Mutating a minibinder against a DUF3297 family protein

The target is a DUF3297 family protein from Undibacterium luofuense, and the sequence used here may be one domain of it. Its binding site consists of beta strands and neighbouring loops, where nonpolar side chains lie among many lysines and arginines.

Target sequence: MNAPTRPPIPDQLSIDPKSPHFNAAVLEHDIGIRINGKQRNDVEEFCISEGWIKVAAGRARDRYGRAMLVKIKGTVEAFYLDESAA

Starting binder, 68 residues: SNRYFEFELDDLTPEELERKVREFLRAVPDAREFYEFILEIKEEFDDDEQSYKIRRALEIIEEYLAAQ

The predicted pose of the binder on its target:
Amino acid sequence: MNAPTRPPIPDQLSIDPKSPHFNAAVLEHDIGIRINGKQRNDVEEFCISEGWIKVAAGRARDRYGRAMLVKIKGTVEAFYLDESAA
Amino acid sequence: SNRYFEFELDDLTPEELERKVREFLRAVPDAREFYEFILEIKEEFDDDEQSYKIRRALEIIEEYLAAQ
Repeated sequence: MNAPTRPPIPDQLSIDPKSPHFNAAVLEHDIGIRINGKQRNDVEEFCISEGWIKVAAGRARDRYGRAMLVKIKGTVEAFYLDESAA
Repeated sequence: SNRYFEFELDDLTPEELERKVREFLRAVPDAREFYEFILEIKEEFDDDEQSYKIRRALEIIEEYLAAQ
């Protein structure tokens, strides 16, 4: 398909390859996430229809180096960052 | 001892929130780092129901840190 760029961003998306919501084709692109109008760069998973994001808890890490996650509810927007964010 | 966890601040009674926060604090290697993260998140929310529960979580973490 030669649609100008990028598949539609799914309703739910996770960067965790073990998640059923992982989507490599979408994640090959830079994705911006806003919750309640504020953009974040630490989102590991979101769901637009249910209105939540899961974010890394700052620099807190478990003993295996994995980020600790917190689920936050709000109005979620997801968008590609291709030409204007760079 | 560290685990990923989720807590949904909107769905918890104050008692449930306190129990979950304390359980999480015992699972993390450094409760101070978690405290700093929640402080940063609090600054990104206006006063609403979620912000209120975040503030209560901060109070619980402060109490926990003071007891250490």

All structures and binding effects described here are predicted by computation, and none has been measured in a laboratory.

The starting binder lays its first strand along the target, with Y4, F5, F7 and E8 meeting the stretch from target R66 to K71, and E6 forming a salt bridge with target K54. F24 in the binder's first helix touches target M68. From its second helix, F34, F37 and I41 cover a patch that includes target V55, A57, V70 and I72. Each mutant is made from the running best, initially this design, and compared with it. Mutations always refer to the binder.

The first mutant, F24I/D47E, has weaker predicted binding. Beforehand, binder F24 rests against target M68, while binder D47 sits in a loop with no lasting target contact. The mutant cannot be placed on the target reliably, so its contacts are unknown. Losing an aromatic ring beside methionine is a plausible cost, but the two mutations cannot be separated. Neither is kept.

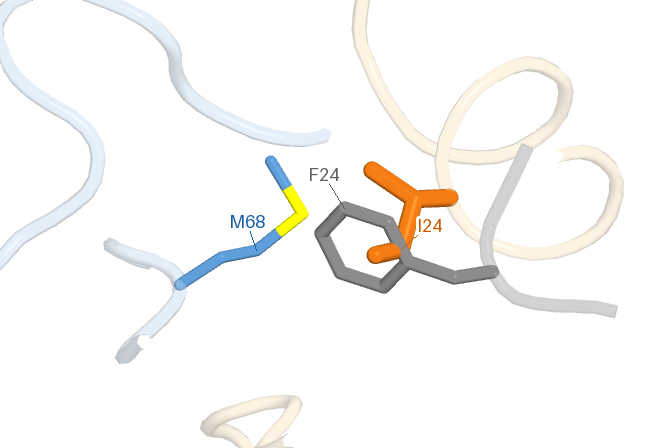
F24I beside target M68, with the old side chain in gray, the new one in orange and the target in blue. These views use one predicted model apiece and draw its polar contacts as dashes; only those that persist from model to model count as bonds in the text.

With F7L/P29I/E44D, predicted binding is stronger. In the binder's strand, F7 touched target V70, whereas L7 makes backbone hydrogen bonds with target L69 and K71, as paired strands do. Loop residue P29 only grazed target R61; I29 bonds to that residue's backbone and lies against target D62 and R63. Unlike proline, isoleucine has a backbone NH to donate, which may help here. In the second helix, D44 keeps the salt bridge that E44 made with target R40 and adds one with K38. Any of these could contribute, and all three enter the running best.

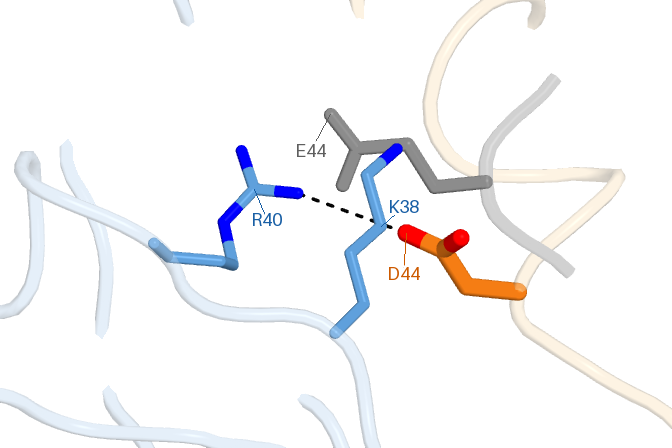
E44D with target K38 and R40.

L9I/F37L also strengthens predicted binding. Binder loop position 9 touches target V70 with either side chain. In the second helix, F37 spread across target V55, A56, A57, G58 and V70, while L37 meets just V55, A57 and V70. Leucine may fit this nonpolar patch more comfortably despite covering less of it. Elsewhere, binder Y4 gains a hydrogen bond to target D16, and binder F5 a backbone bond to target A67. Both mutations are carried forward.

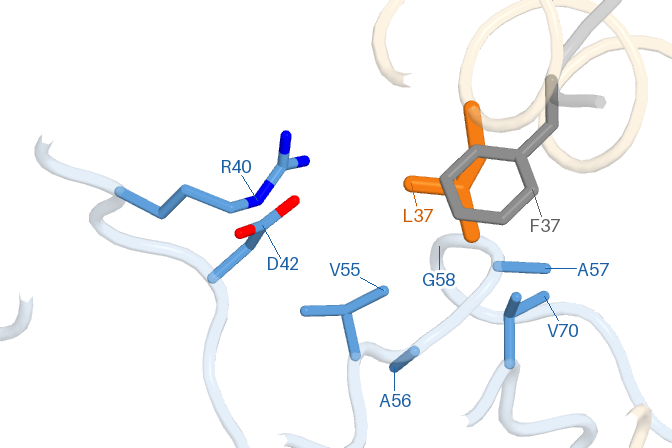
F37L among target V55, A56, A57, G58 and V70.

R3D/F5L makes predicted binding much weaker. Binder R3, just ahead of the strand, lay against target K18 and shared a backbone hydrogen bond with target A67; the short D3 hardly reaches the target. L5 preserves the backbone bonds of F5 to target A67 and L69 and adds contact with D62, R66 and M68. The cost could come from loosening the start of the strand, removing the ring, or both. The running best stands.

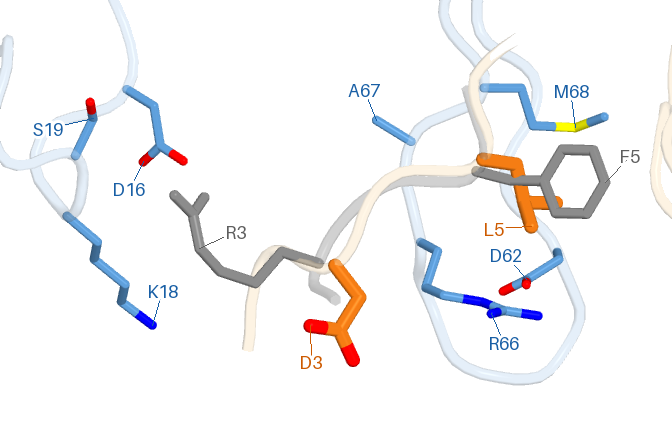
R3D and F5L with target D16, K18, D62, R66, A67 and M68.

For I41L/Q50T, the prediction is stronger binding. Position 41 in the binder's second helix touches target I72 before and after, and position 50 in its third helix has no persistent contact in either form. The gains appear elsewhere: binder I9 makes a backbone hydrogen bond with target K71, and binder D44 settles against target K38, renewing that salt bridge. A small adjustment in how the binder sits may be responsible. This mutant becomes the running best.

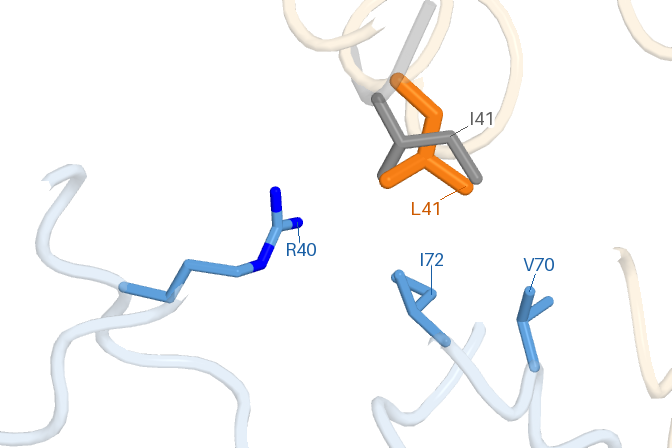
I41L near target R40, V70 and I72.

V28L, a single mutation, gives much weaker predicted binding and is dropped. In the loop between the binder's first two helices, V28 only brushed target R61. L28 reaches target A60 and M68, but binder F34 loses its contact with M68, and binder R3 leaves target K18. The longer side chain may displace a useful neighbour, so a new nonpolar contact need not be a net gain.

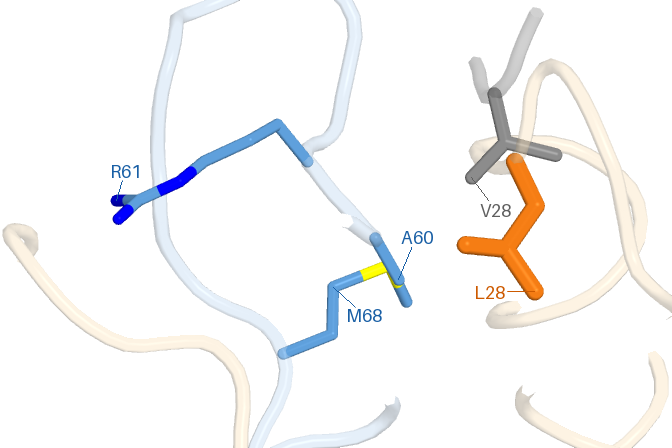
V28L with target A60, R61 and M68.

Predicted binding is also much weaker for D10N. In the loop after the binder's strand, both aspartate and asparagine touch target K73 and hydrogen-bond to its backbone, so the contacts do not explain the result. One reasonable inference is that the negative charge matters near target K71 and K73, even without a direct salt bridge. D10 stays.

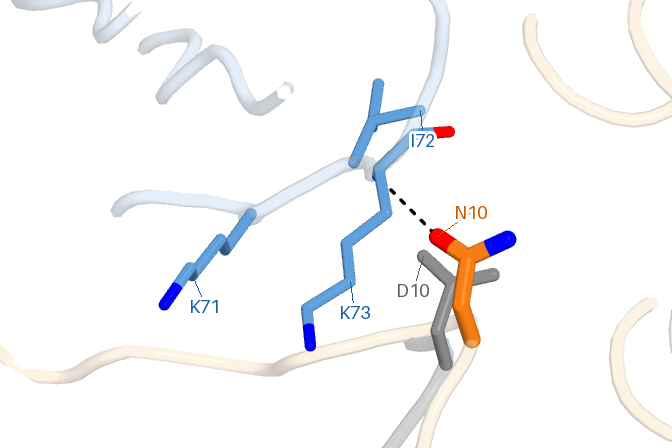
D10N alongside target K71, I72 and K73.

Y4K/E33Y weakens predicted binding sharply. Strand residue Y4 had hydrogen-bonded to target D16 and covered A67 and L69, while E33 in the binder's second helix met target G58 and bonded to the backbone of R59. No dependable arrangement emerges for the mutant complex. Lysine brings positive charge toward an already basic site, and tyrosine replaces a carboxylate with a bulky ring, so either could be at fault. Both are discarded.

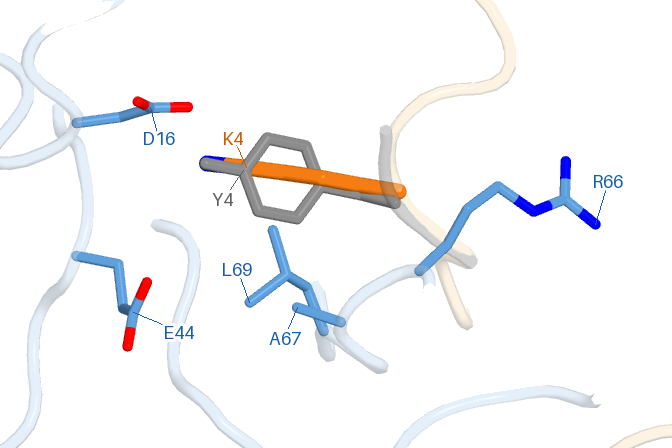
Y4K with target D16, E44, R66, A67 and L69.

R3Y/E33S likewise leaves predicted binding far weaker. Y3 still touches target K18 but cannot make the salt bridge that binder R3 formed with target D16. S33 only skims the target loop that E33 held through G58 and R59. Binder D30 gains a salt bridge with target R59, but the backbone bond between binder I9 and target K71 disappears. The new ion pair apparently does not repay the losses, and the running best is unchanged.

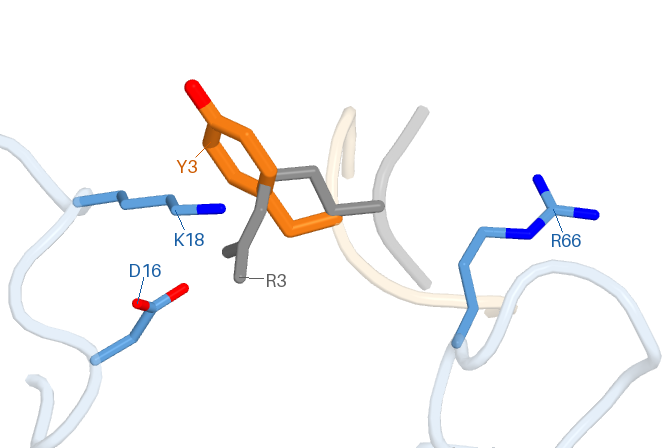
R3Y near target D16, K18 and R66.

The triple mutant F5P/D10N/V28L is predicted to bind much more weakly. Proline lacks a backbone NH, and binder position 5 accordingly loses its hydrogen bond to target A67 while retaining the one to L69. N10 still meets target K73, and L28 again reaches target A60 and M68. Interrupted strand pairing is probably unhelpful, but the other two mutations were each damaging alone, so proline's share is unknown. None is kept.

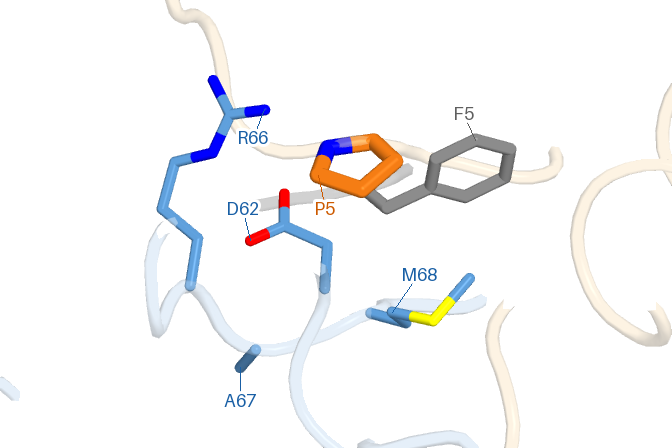
F5P with target D62, R66, A67 and M68.

Restoring phenylalanine with L37F makes predicted binding much weaker. The ring keeps leucine's contacts with target V55, A57 and V70 and adds A56. Along the same helix, however, binder E33 loses target G58, binder F34 loses target A57, and binder E40 loses its salt bridge with target R40. The larger side chain seems to prop the helix away from the surface. This mutant isolates position 37 and supports keeping leucine there.

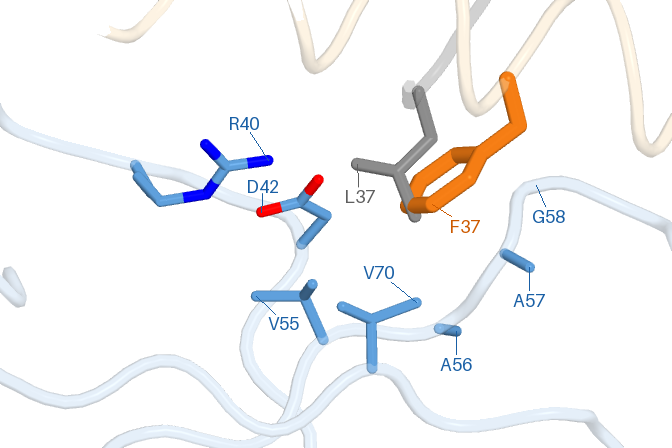
L37F among target R40, V55, A56, A57, G58 and V70.

R3P/E8D yields weaker predicted binding and is set aside. P3 gives up arginine's salt bridge with target D16 and its contact with K18, leaving only glancing contacts. In the binder's strand, D8 stays against target K71, as E8 did, and forms a salt bridge with it. The loss at position 3 may outweigh that gain, although neither mutation is tested alone.

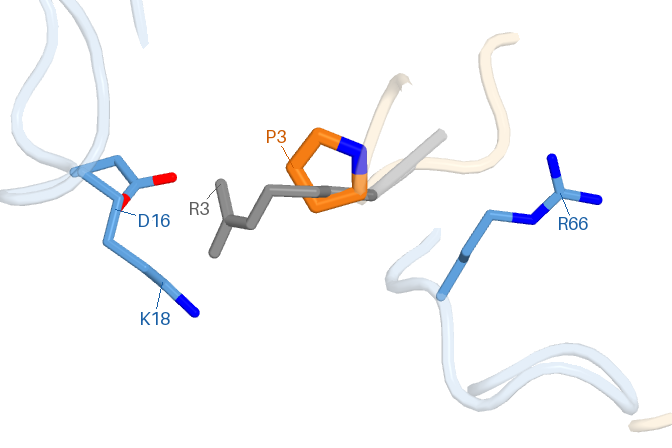
R3P beside target D16, K18 and R66.

After F24A, predicted binding is far weaker. In the running best, this ring on the first helix touches target R61, D62 and M68, whereas alanine scarcely reaches M68. Binder E33 and F34 also lose contacts with target G58 and A57, and binder I9 loses its backbone bond to target K71. Such scattered effects suggest that F24, which is retained, supports the binder's shape as well as the interface.

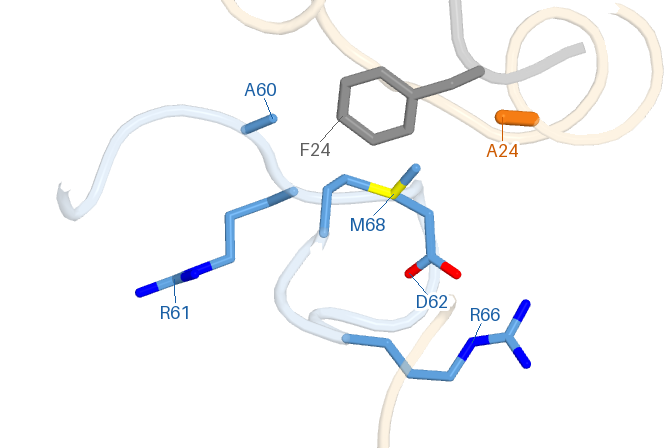
F24A with target R61, D62 and M68.

L41I/D44Y greatly weakens predicted binding. Binder position 41 remains against target I72. Y44 touches target I35, K38, R40 and I72 and hydrogen-bonds to R40, but the salt bridges of D44 with K38 and R40 are gone. Broader coverage may be a poor substitute for a negative charge here, though returning to beta-branched isoleucine in the helix could also cost something. The running best stays as it is.

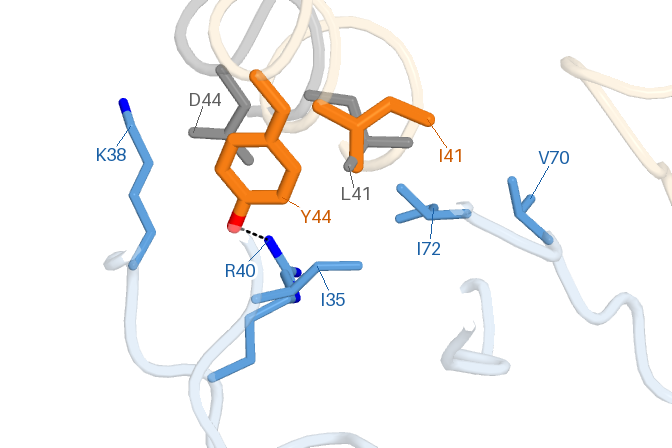
L41I and D44Y with target I35, K38, R40, V70 and I72.

Much weaker binding is predicted for Y4Q/R26K. Q4 retains contact with target L69 but loses tyrosine's contact with A67 and its hydrogen bond to D16. In the binder's first helix, R26 only grazed target R63, and K26 has no stable contact. The backbone bond from binder I9 to target K71 is lost too. Position 4 is the likelier cause because it had more to lose, but both mutations are rejected together.

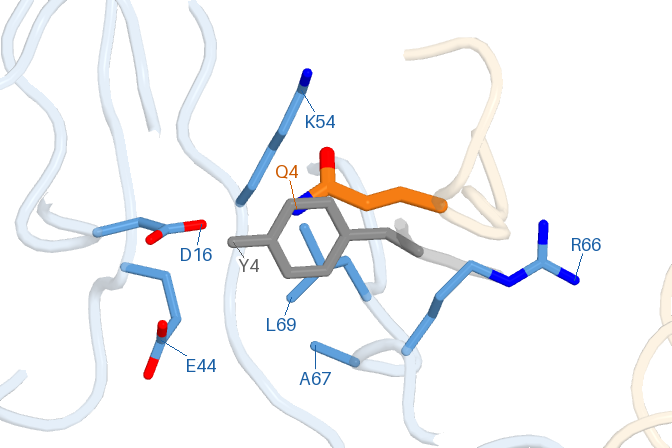
Y4Q near target D16, E44, A67 and L69.

E6I makes predicted binding stronger. Strand residue E6 touched target K54 and formed a salt bridge with it; I6 lies against both K54 and L69. Isoleucine favors beta structure and can meet the hydrocarbon part of lysine, which may be worth more than an exposed ion pair. Binder F5 loses contact with target M68, but binder R3 gains a backbone bond to target A67, and binder A27 engages target R63 and Y64. The mutation joins the running best.

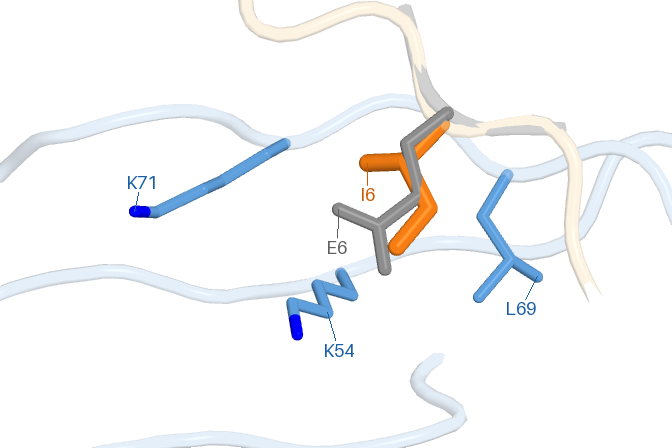
E6I with target K54, L69 and K71.

With F5L/E40S, predicted binding becomes much weaker. L5 keeps the strand's backbone bonds to target A67 and L69 but touches M68 where F5 touched R66. In the second helix, S40 replaces a salt bridge to target R40 with a hydrogen bond, while removing a negative charge near target D42. Binder Y4 also loses a hydrogen bond to target E44, and binder I6 loses target L69. Both mutants containing F5L fare badly, but neither isolates it. This pair is not kept.

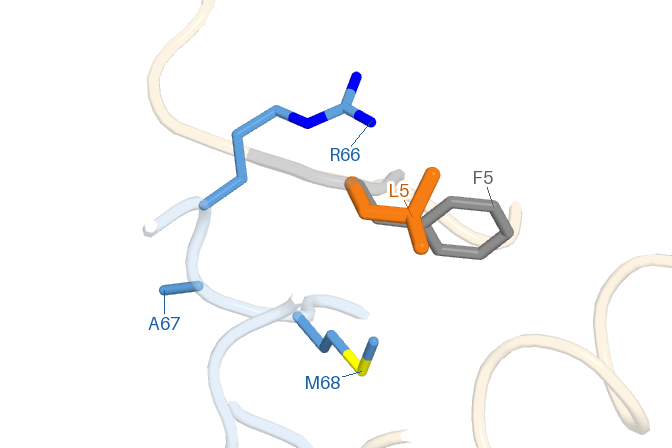
F5L beside target R66, A67 and M68.

E40A/F45W is also predicted to bind far more weakly and is dropped. A40 has no lasting target contact, so the salt bridge with target R40 is lost again. In the loop after the binder's second helix, W45 touches target I72 just as F45 did. Removing the acid may cost more than relieving its repulsion with target D42 saves, although tryptophan's bulk could also be responsible.

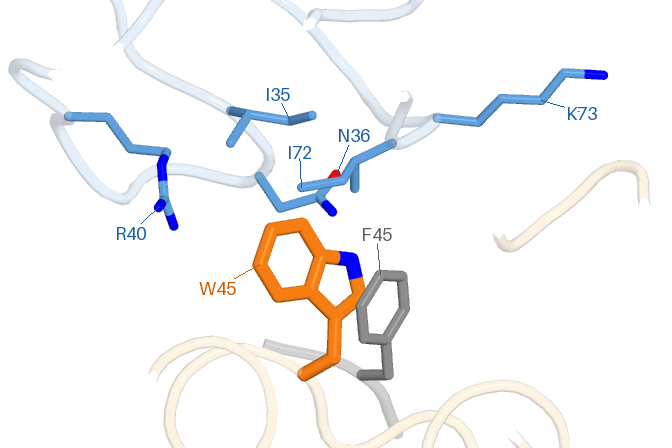
F45W with target I35, N36, R40, I72 and K73.

The best design overall is therefore the one produced by E6I. It carries E6I/F7L/L9I/P29I/F37L/I41L/E44D/Q50T, its interface is modelled with confidence, and its predicted binding is much stronger than that of the starting design.

Final binder: SNRYFILEIDDLTPEELERKVREFLRAVIDAREFYELILELKEDFDDDETSYKIRRALEIIEEYLAAQ

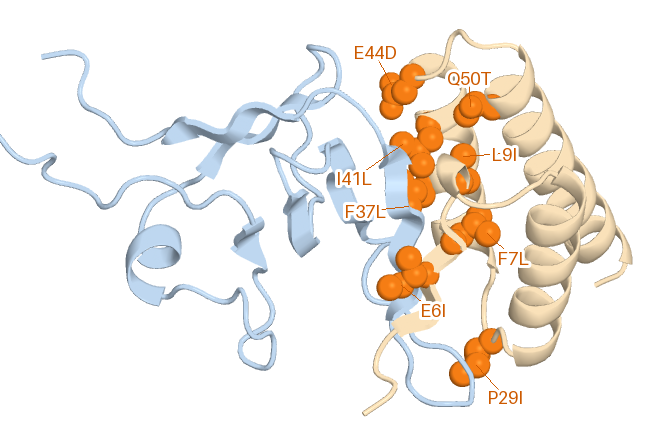
The final complex, with the target in pale blue, the binder in pale orange and the side chains that differ from the start as orange spheres.

Against this target, the predictions favor a binder whose positions 3, 5, 7 and 9 pair through their backbones with target A67, L69 and K71. The preferred segment has arginine at 3 and tyrosine at 4 toward target D16, phenylalanine at 5, and aliphatic side chains at 6, 7 and 9. They also favor phenylalanine at 24 against target M68, isoleucine at 29 beside target D62 and R63, and leucines at 37 and 41 over target V55, A57, V70 and I72. Acidic side chains suit the basic rim: binder D10 at target K73, binder E33 at the loop around target R59, and binder E40 and D44 toward target R40 and K38.

The clearest evidence, from single mutations, supports binder I6, D10, F24, V28 and L37; the other preferences are inferred from combined changes. The predictions disfavor enlarging positions 28 and 37, shrinking position 24 and neutralizing position 10. Less directly, they argue against removing the other rim acids, replacing R3 or Y4, or putting proline in the binder's pairing strand.